The target is a bacterial 1,4-alpha-glucan branching enzyme, or possibly one domain of it: MSESAKTTTDHDTIRKWAEARKGKPASVKGTGKGEEAGLLRINFPGYAEDNLEDISWEEFFEKFEEKKLAFLYQDEKDSHFSKLVNRDK

The starting antibody Fv, numbered sequentially along each chain: VH: QVQLVQSGAEVKKPGASVKVSCKAFGYTSTDYVLHWVRQAPGQGLEWVGWIRAGVGDTRYAQKFQGRVTMTRDTSISTAYMELSRLRSDDTAVYYCARLSMALEDALDSWGQGTMVTVSS VL: DIQMTQSPSSVSASVGDRVTIACQASQYIYTLLNWYQQRPGKAPQLLIYAASSLHSGVPSRFSGSGSGTDFTLTINSLQPEDFATYYCQQSVTESYTFGGGTKLEIK

Co-folded model of the target and the binder:
Amino acid sequence: MSESAKTTTDHDTIRKWAEARKGKPASVKGTGKGEEAGLLRINFPGYAEDNLEDISWEEFFEKFEEKKLAFLYQDEKDSHFSKLVNRDK
Amino acid sequence: QVQLVQSGAEVKKPGASVKVSCKAFGYTSTDYVLHWVRQAPGQGLEWVGWIRAGVGDTRYAQKFQGRVTMTRDTSISTAYMELSRLRSDDTAVYYCARLSMALEDALDSWGQGTMVTVSS
Amino acid sequence: DIQMTQSPSSVSASVGDRVTIACQASQYIYTLLNWYQQRPGKAPQLLIYAASSLHSGVPSRFSGSGSGTDFTLTINSLQPEDFATYYCQQSVTESYTFGGGTKLEIK
Repeated sequence: MSESAKTTTDHDTIRKWAEARKGKPASVKGTGKGEEAGLLRINFPGYAEDNLEDISWEEFFEKFEEKKLAFLYQDEKDSHFSKLVNRDK
Repeated sequence: QVQLVQSGAEVKKPGASVKVSCKAFGYTSTDYVLHWVRQAPGQGLEWVGWIRAGVGDTRYAQKFQGRVTMTRDTSISTAYMELSRLRSDDTAVYYCARLSMALEDALDSWGQGTMVTVSS
Repeated sequence: DIQMTQSPSSVSASVGDRVTIACQASQYIYTLLNWYQQRPGKAPQLLIYAASSLHSGVPSRFSGSGSGTDFTLTINSLQPEDFATYYCQQSVTESYTFGGGTKLEIK
């Protein structure tokens, strides 16, 4: 049984969680404009996602703050579960 | 364009096992996530579990824990779901389906289904 | 486990009608809800993801709305091919849960 998911807006927590799992910041192809990131994802190995393009953490967090997102994740060792959701505040 | 093609219908007796295959076409990598979902006649969809083909790790619904095993052979782009100690209420169509991260982890491509009939 | 409750379990309607189908989650799921269409004898097909986003090739007469625990699927101006069973599904956890389905029948 997995534990309840946590939410955070702390950039260091998000980056460390993702990198510990070999996740990379990404944008869904075709949803960005110019050099702006579009819909944000964490791109993990094992998902074979052709529709994602890797971006920098700088680009990721710029869009994250612009859209006032929160990171929903399971803080369990082998879990790759994460979502980008609207902040509840 | 991902396409999933499943093995043919199976008729089994109670207590036996069945192994359903799902061959993936159109992937550019052997590293993808497939879900298995079943549907008993006249009933709704029931989630069985998932496998990440590249690594081979799995998650199973609690109901199936101890009876289901999901495996894969990446050299032929094929995933398998094996269900053991079959009972009559395991009679169902078994689907494989692909997870898409871009579509918020929705199941965007489904196999045609494999009918498994368990009859005494 | 997160339970997904659909209502009604079935609905009769005529071509050209507007139909709404409800889905309730037992917990807050943000907008992490997908809708699938299953025509008789066929595999399910993704219709809507993330509560309101239409999958590629889905006609604009379909729309989804809601967040939190209450969601709806709306079909405007029903067509003959829309008579099918519709399922909602949550993806807020790795262990997916489907609603019980809503069968849409021709009147």

Every structure and outcome here is computed, with nothing measured at the bench.

Consider light-chain Y30→E/S91→D. Does it raise, lower or preserve binding to the target?

Prediction: Lowers it, so the starting design remains the parent sequence. Light-chain Y30 rests against target L72 and V85, whereas E30 trades those hydrophobic contacts for a hydrogen bond to target N86. Light-chain D91 keeps the backbone hydrogen bond to target K83. Losing the ring may be the problem, but two changes and a shifted pose leave the cause open.

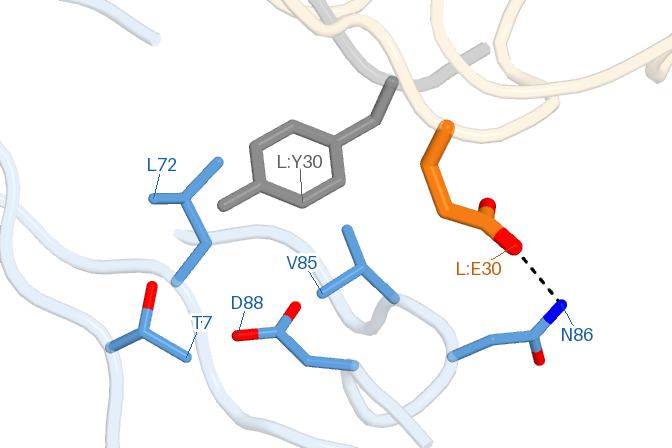
Light-chain Y30→E near target L72, V85 and N86, with the old side chain gray, the new one orange and target residues blue. Dashes in these pictures mark polar contacts in a single prediction; some don't hold up in repeat predictions, and the text doesn't count them.

Is heavy-chain A102→E/light-chain E94→R bad news for binding?

Prediction: No, it's roughly neutral news, and the parent sequence stays. Heavy-chain A102 touches target V28 and E49 and hydrogen-bonds through its backbone to R41, while E102 only grazes the target. Light-chain R94 keeps the contact with target F81, adding a salt bridge to E3 and a hydrogen bond to Q74. Gains and losses may cancel as the antibody repositions.

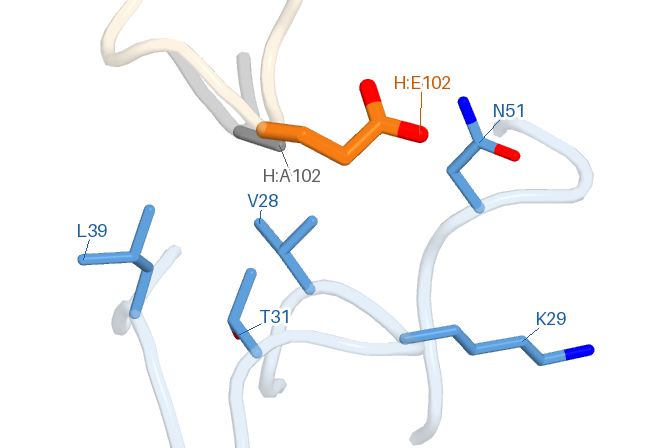
Heavy-chain A102→E near target V28, T31 and L39, with the old binder laid onto the new pose.

Does heavy-chain V33→I/R52→D make the antibody less effective at binding?

Prediction: Yes, less effective, and neither change is kept. Heavy-chain I33 sits against target Y47, as valine does. Heavy-chain R52 hydrogen-bonds to target H80, while the shorter, oppositely charged D52 bonds to target Y47 instead. That may be a poor trade, though the extra bulk of isoleucine could also contribute.

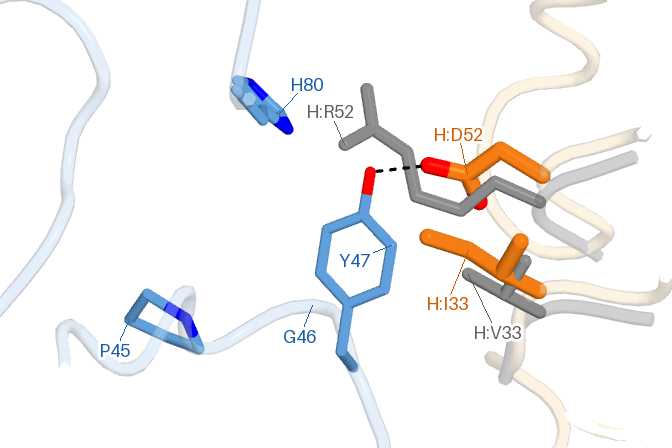
Heavy-chain V33→I/R52→D beside target G46, Y47 and H80.

What does light-chain S91→N do to binding?

Prediction: Improvement. This mutant becomes the parent sequence. The local contacts don't explain why: light-chain S91 makes a backbone hydrogen bond to target K83, and N91 only brushes target F81 and K83 in this model. Elsewhere, light-chain Y28 comes to rest on target K89, so the benefit may be indirect.

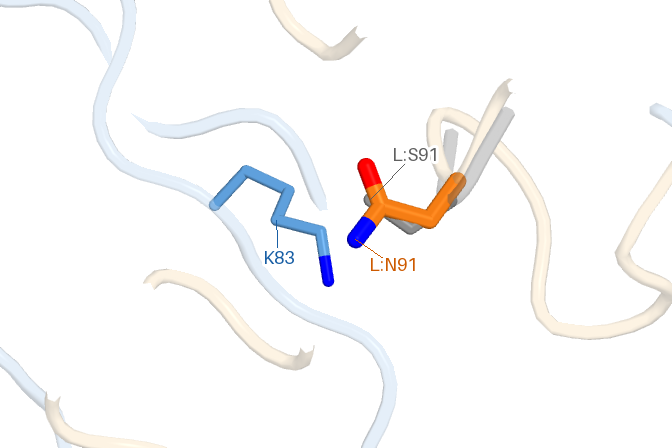
Light-chain S91→N next to target K83.

Is heavy-chain M101→S/A102→S worth synthesizing if the goal is tighter binding?

Prediction: No, it probably binds worse, so the parent sequence stands. In the third heavy-chain binding loop, CDR-H3, M101 lies against target Y47, E49 and L52. In a shifted pose, S101 touches target V28 and hydrogen-bonds to N51, while heavy-chain S102 loses the backbone bond to target R41. A small polar group may be unable to replace methionine's long nonpolar surface, though neither change is isolated.

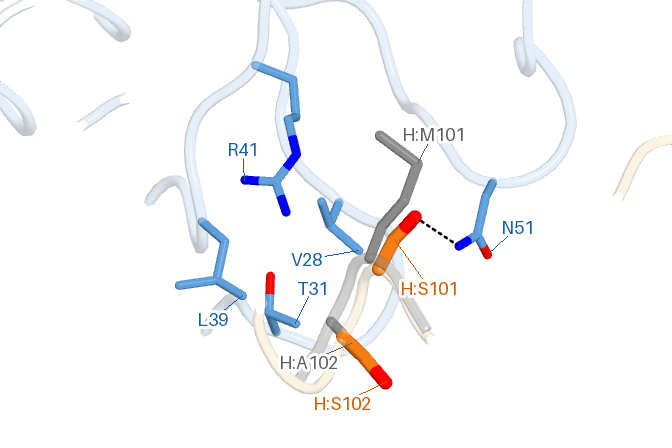
Heavy-chain M101→S/A102→S near target V28, R41 and N51, with the old binder laid onto the new pose.

Does the heavy-chain A102→T mutant hold on to the target more tightly?

Prediction: Seemingly not; its grip loosens, and alanine stays. Threonine retains the contact with target V28 and the backbone hydrogen bond to R41, and it also reaches target N51. Nothing in these contacts accounts for the decline. Touching more of the target need not mean fitting it better.

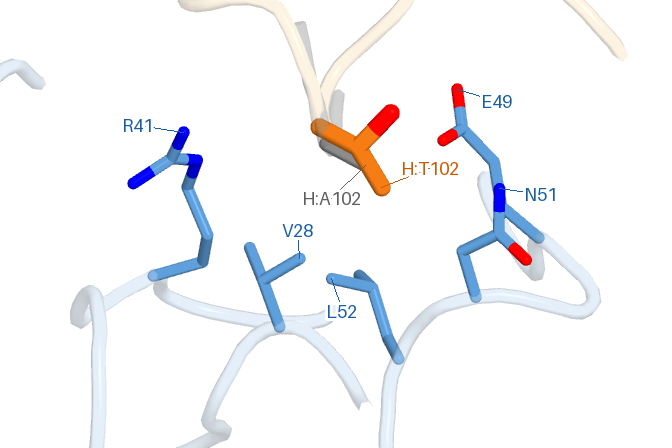
Heavy-chain A102→T among target V28, R41 and N51.

Consider heavy-chain M101→W/light-chain Y30→L. Does binding rise, fall or hold steady?

Prediction: It falls sharply, and both changes are dropped. In the parent sequence, heavy-chain M101 nestles against target Y47, E49 and L52, and light-chain Y30 meets target V85. The mutant cannot be placed reliably on the target, so its contacts are unknown. Tryptophan may be too bulky, leucine may be a poor substitute for a ring, or both.

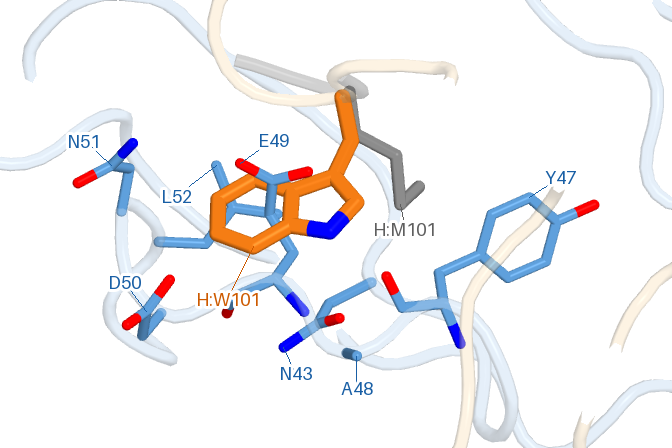
Heavy-chain M101→W near target Y47, E49 and L52, with the mutant laid onto the earlier design's pose.

Does heavy-chain A102→S/light-chain N91→D spell trouble for binding?

Prediction: Yes, binding suffers, and the parent sequence is unchanged. Heavy-chain S102 keeps alanine's contacts and adds hydrogen bonds to target E49 and N51. Light-chain D91 turns a glancing contact with target K83 into a salt bridge and a backbone hydrogen bond. Polar groups must shed water to pair up, and these new bonds may not repay that cost.

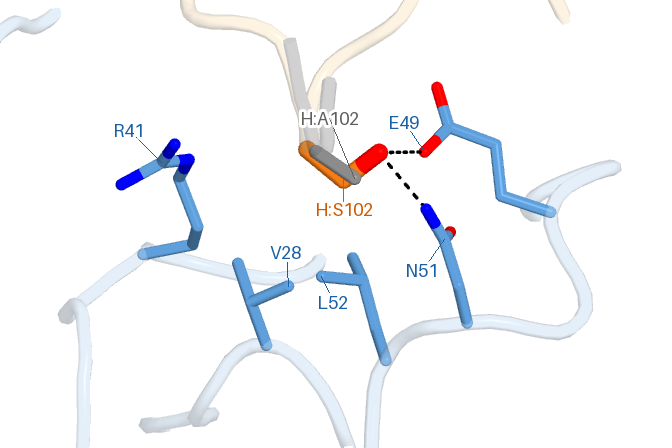
Heavy-chain A102→S beside target V28, R41, E49 and N51.

Does light-chain Y30→V leave the antibody less effective at binding?

Prediction: Yes, far less effective, so tyrosine stays. Valine still meets target V85 and also touches target K89, so the list of partners gives little warning. Because this change comes alone, it points to something tyrosine supplies, plausibly a broad, flat ring that covers the target's surface better than a short branched side chain.

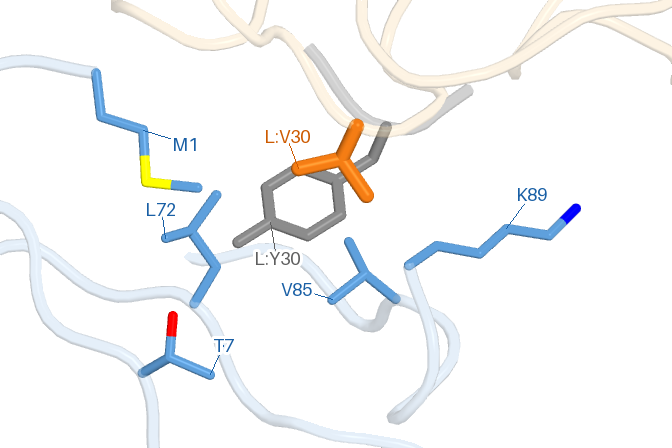
Light-chain Y30→V near target L72, V85 and K89.

Which verdict describes the effect of heavy-chain L103→V/light-chain Y28→R on binding?

Prediction: Improvement. Both changes enter the parent sequence. Light-chain Y28 leans on target K89, whereas R28 hydrogen-bonds to that residue's backbone. Heavy-chain L103 skims target R41, and V103 has no consistent partner. The pose also moves: heavy-chain D31 and V55 gain contact with target Y47 as heavy-chain V33 loses it, and heavy-chain R52 releases target H80. Neither change can take the credit alone.

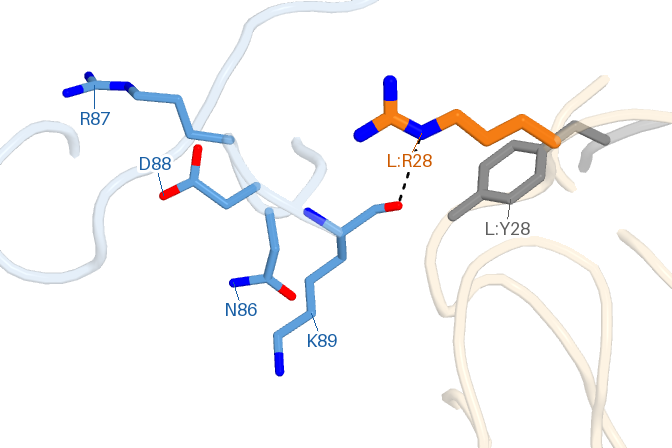
Light-chain Y28→R alongside target R87, D88 and K89.

If tighter binding is the goal, is light-chain L32→D worth making?

Prediction: No, it probably binds worse, and leucine is retained. Both side chains lie against target K83, and aspartate adds a salt bridge, while heavy-chain D31 loses touch with target Y47. Lysine has a long hydrocarbon stem beneath its charge, which leucine may suit better. Target K83 also already has an acidic partner in heavy-chain D105.

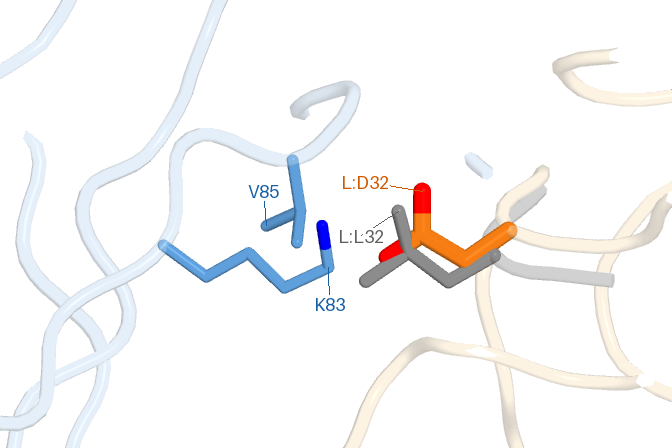
Light-chain L32→D beside target K83 and V85.

Does heavy-chain D31→Y/D105→I give a tighter hold on the target?

Prediction: Seemingly not; the grip loosens greatly, and the mutant is set aside. Heavy-chain D31 touches target Y47, and Y31 spreads across G46 and A48 as well. Heavy-chain I105 still contacts target K83 but cannot make aspartate's salt bridges to R41 and K83. Losing those charge pairs is a likely cause, although the pose also shifts and heavy-chain M101 leaves target V28 and L52.

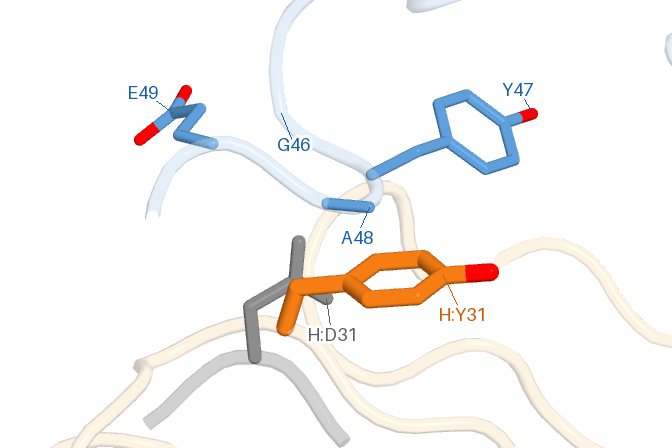
Heavy-chain D31→Y by target G46, Y47 and A48.

Consider heavy-chain D31→S/light-chain S95→Y. Does it strengthen, weaken or preserve binding?

Prediction: Strengthens it, and both changes join the parent sequence. Where heavy-chain D31 simply rests on target Y47, S31 hydrogen-bonds to its backbone. Light-chain position 95 has no lasting target contact as either serine or tyrosine. A small, neutral hydrogen-bond donor may suit this target loop, but an indirect contribution from light-chain Y95 remains possible.

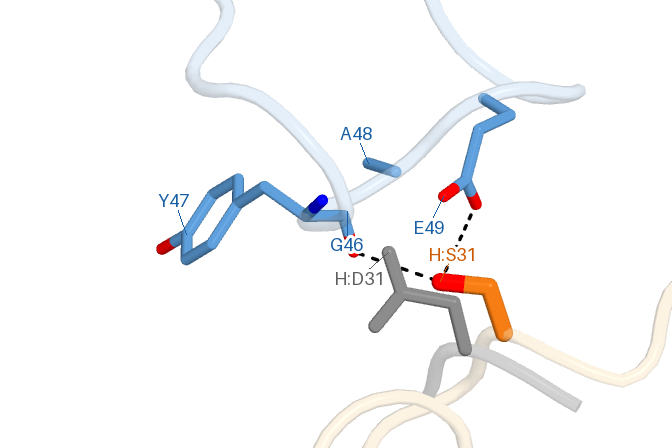
Heavy-chain D31→S by target G46, Y47 and A48.

Is light-chain Y30→F bad news for binding?

Prediction: No, it's about neutral, and the parent sequence keeps tyrosine. Phenylalanine removes only the hydroxyl, preserving the contact with target V85 while losing the one with K89. Set beside the valine mutant, this suggests that the aromatic ring matters much more than the hydroxyl.

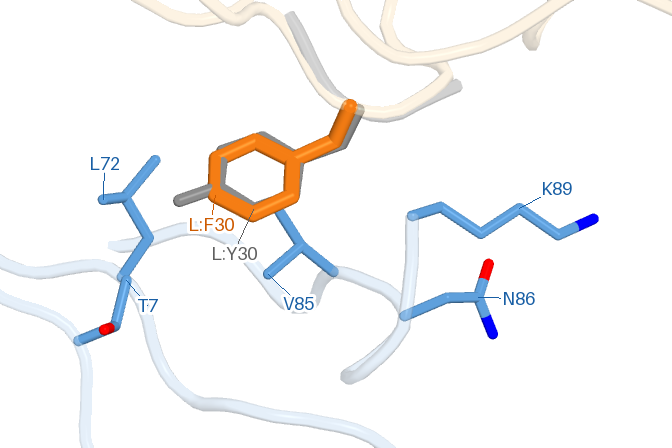
Light-chain Y30→F near target L72, V85 and K89.

Does heavy-chain A102→V render the antibody less effective at binding?

Prediction: No, about equally effective, so alanine remains. Heavy-chain A102 now only skirts target V28, T31 and L39, and the larger valine settles against T31. Valine is close to threonine in shape, so their different outcomes may reflect either polarity or the way the parent sequence and its pose have changed in between.

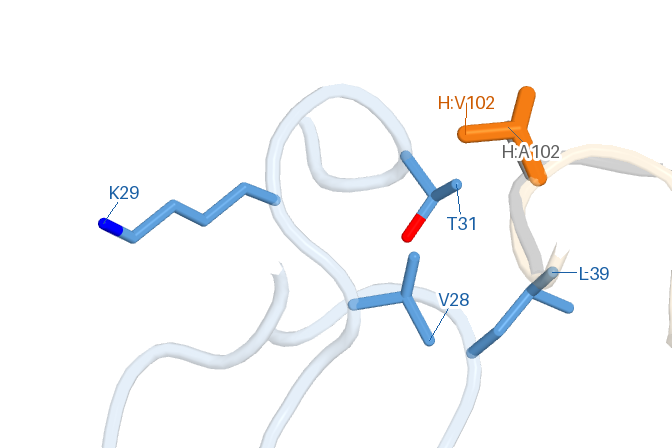
Heavy-chain A102→V among target V28, T31 and L39.

What is the binding consequence of heavy-chain S31→N?

Prediction: Negligible. Serine stays in the parent sequence. Asparagine preserves the hydrogen bond to the backbone of target Y47, and also touches A48 and bonds to its backbone. Both side chains are compact, uncharged donors, which may be all this position needs.

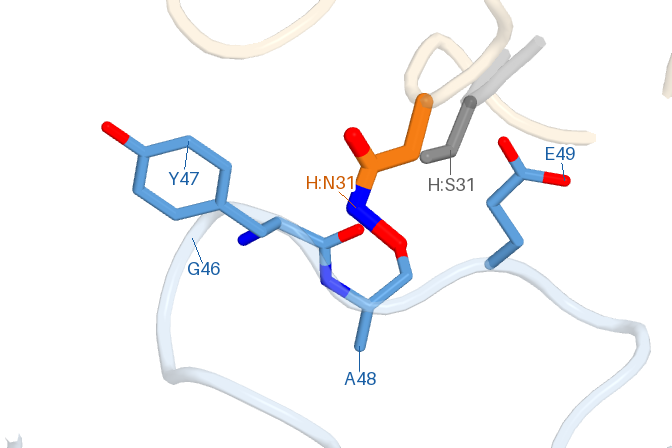
Heavy-chain S31→N next to target Y47 and A48.

Is light-chain L32→I worth synthesizing for tighter binding?

Prediction: Probably not; binding looks unchanged, and leucine stays. Isoleucine lies along target K83 just as leucine does. Together with the aspartate mutant, this suggests that hydrophobic character counts for more here than the exact branching of the side chain.

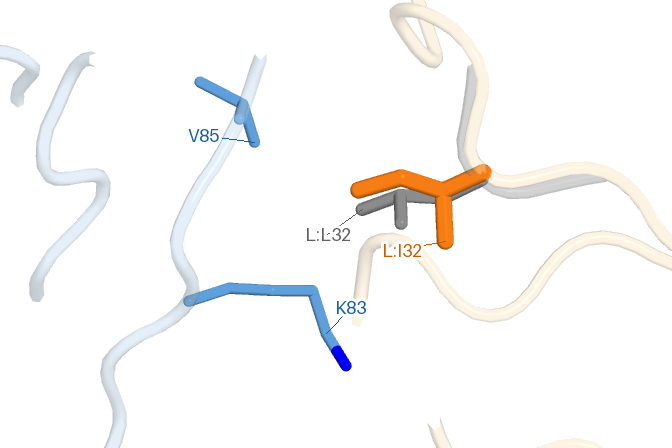
Light-chain L32→I beside target K83 and V85.

Does the light-chain R28→T/Y30→L mutant grip the target more tightly?

Prediction: Seemingly not; its hold weakens, and neither change is kept. Light-chain T28 loses arginine's hydrogen bond to the backbone of target K89. Light-chain L30 still meets target V85 but no longer K89, and light-chain framework residue S67 loses that contact too. Letting go of this end of the target may add to the cost of removing the ring.

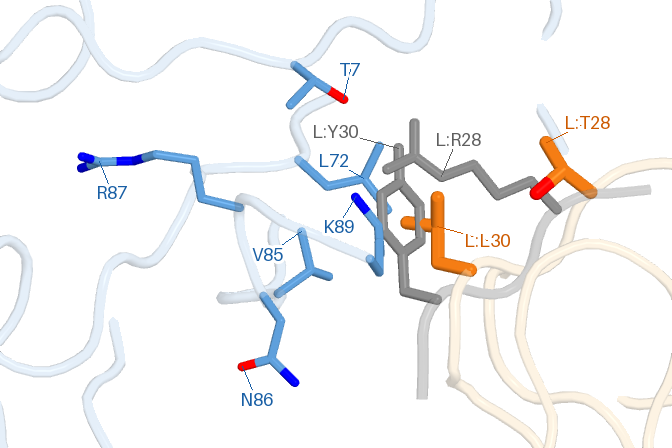
Light-chain R28→T/Y30→L near target L72, V85 and K89.

The best design overall carries heavy-chain D31→S/L103→V and light-chain Y28→R/S91→N/S95→Y. It is predicted to bind far better than the starting design, and its interface is modelled with confidence.

Its sequence: VH: QVQLVQSGAEVKKPGASVKVSCKAFGYTSTSYVLHWVRQAPGQGLEWVGWIRAGVGDTRYAQKFQGRVTMTRDTSISTAYMELSRLRSDDTAVYYCARLSMAVEDALDSWGQGTMVTVSS VL: DIQMTQSPSSVSASVGDRVTIACQASQRIYTLLNWYQQRPGKAPQLLIYAASSLHSGVPSRFSGSGSGTDFTLTINSLQPEDFATYYCQQNVTEYYTFGGGTKLEIK

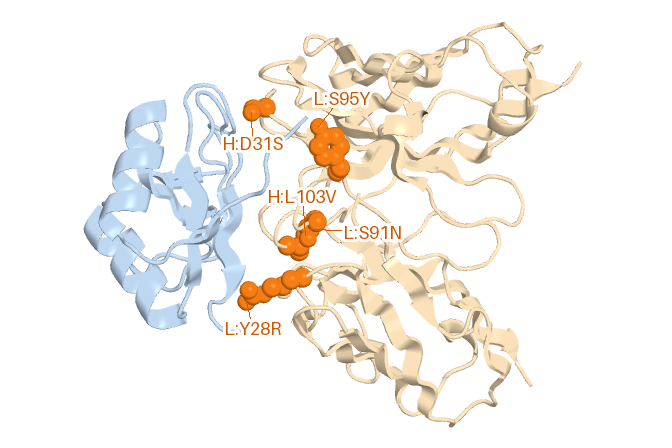
The whole final complex, with the target pale blue, the binder pale orange and side chains that differ from the start as orange spheres.

So what does this target want from a binder? On the heavy chain, the predictions favor an acidic residue at 105, paired with target R41 and K83, and a flexible hydrophobic methionine at 101, against target V28, A48 and L52. At heavy-chain 31 they favor serine or asparagine, donating a hydrogen bond to the backbone of target Y47, with heavy-chain R52 resting on the same tyrosine. These preferences come mostly from paired changes, so the weight of each is uncertain.

On the light chain, single changes give firmer evidence. The predictions favor an aromatic ring at 30 against target V85, leucine or isoleucine at 32 along target K83, and asparagine at 91, which makes a backbone hydrogen bond to K83 in the final model. Light-chain R28, introduced as half of a pair, bonds to the backbone of target K89, with light-chain Y30, T31 and S67 gathered around that residue.

The predictions argue against removing the ring at light-chain 30, placing aspartate at light-chain 32 and, more tentatively, placing it at light-chain 91. At heavy-chain 102, alanine or valine looks safer than serine or threonine. An extra salt bridge or hydrogen bond is not enough reason to keep a change, since several mutants gain one and are still predicted to bind worse.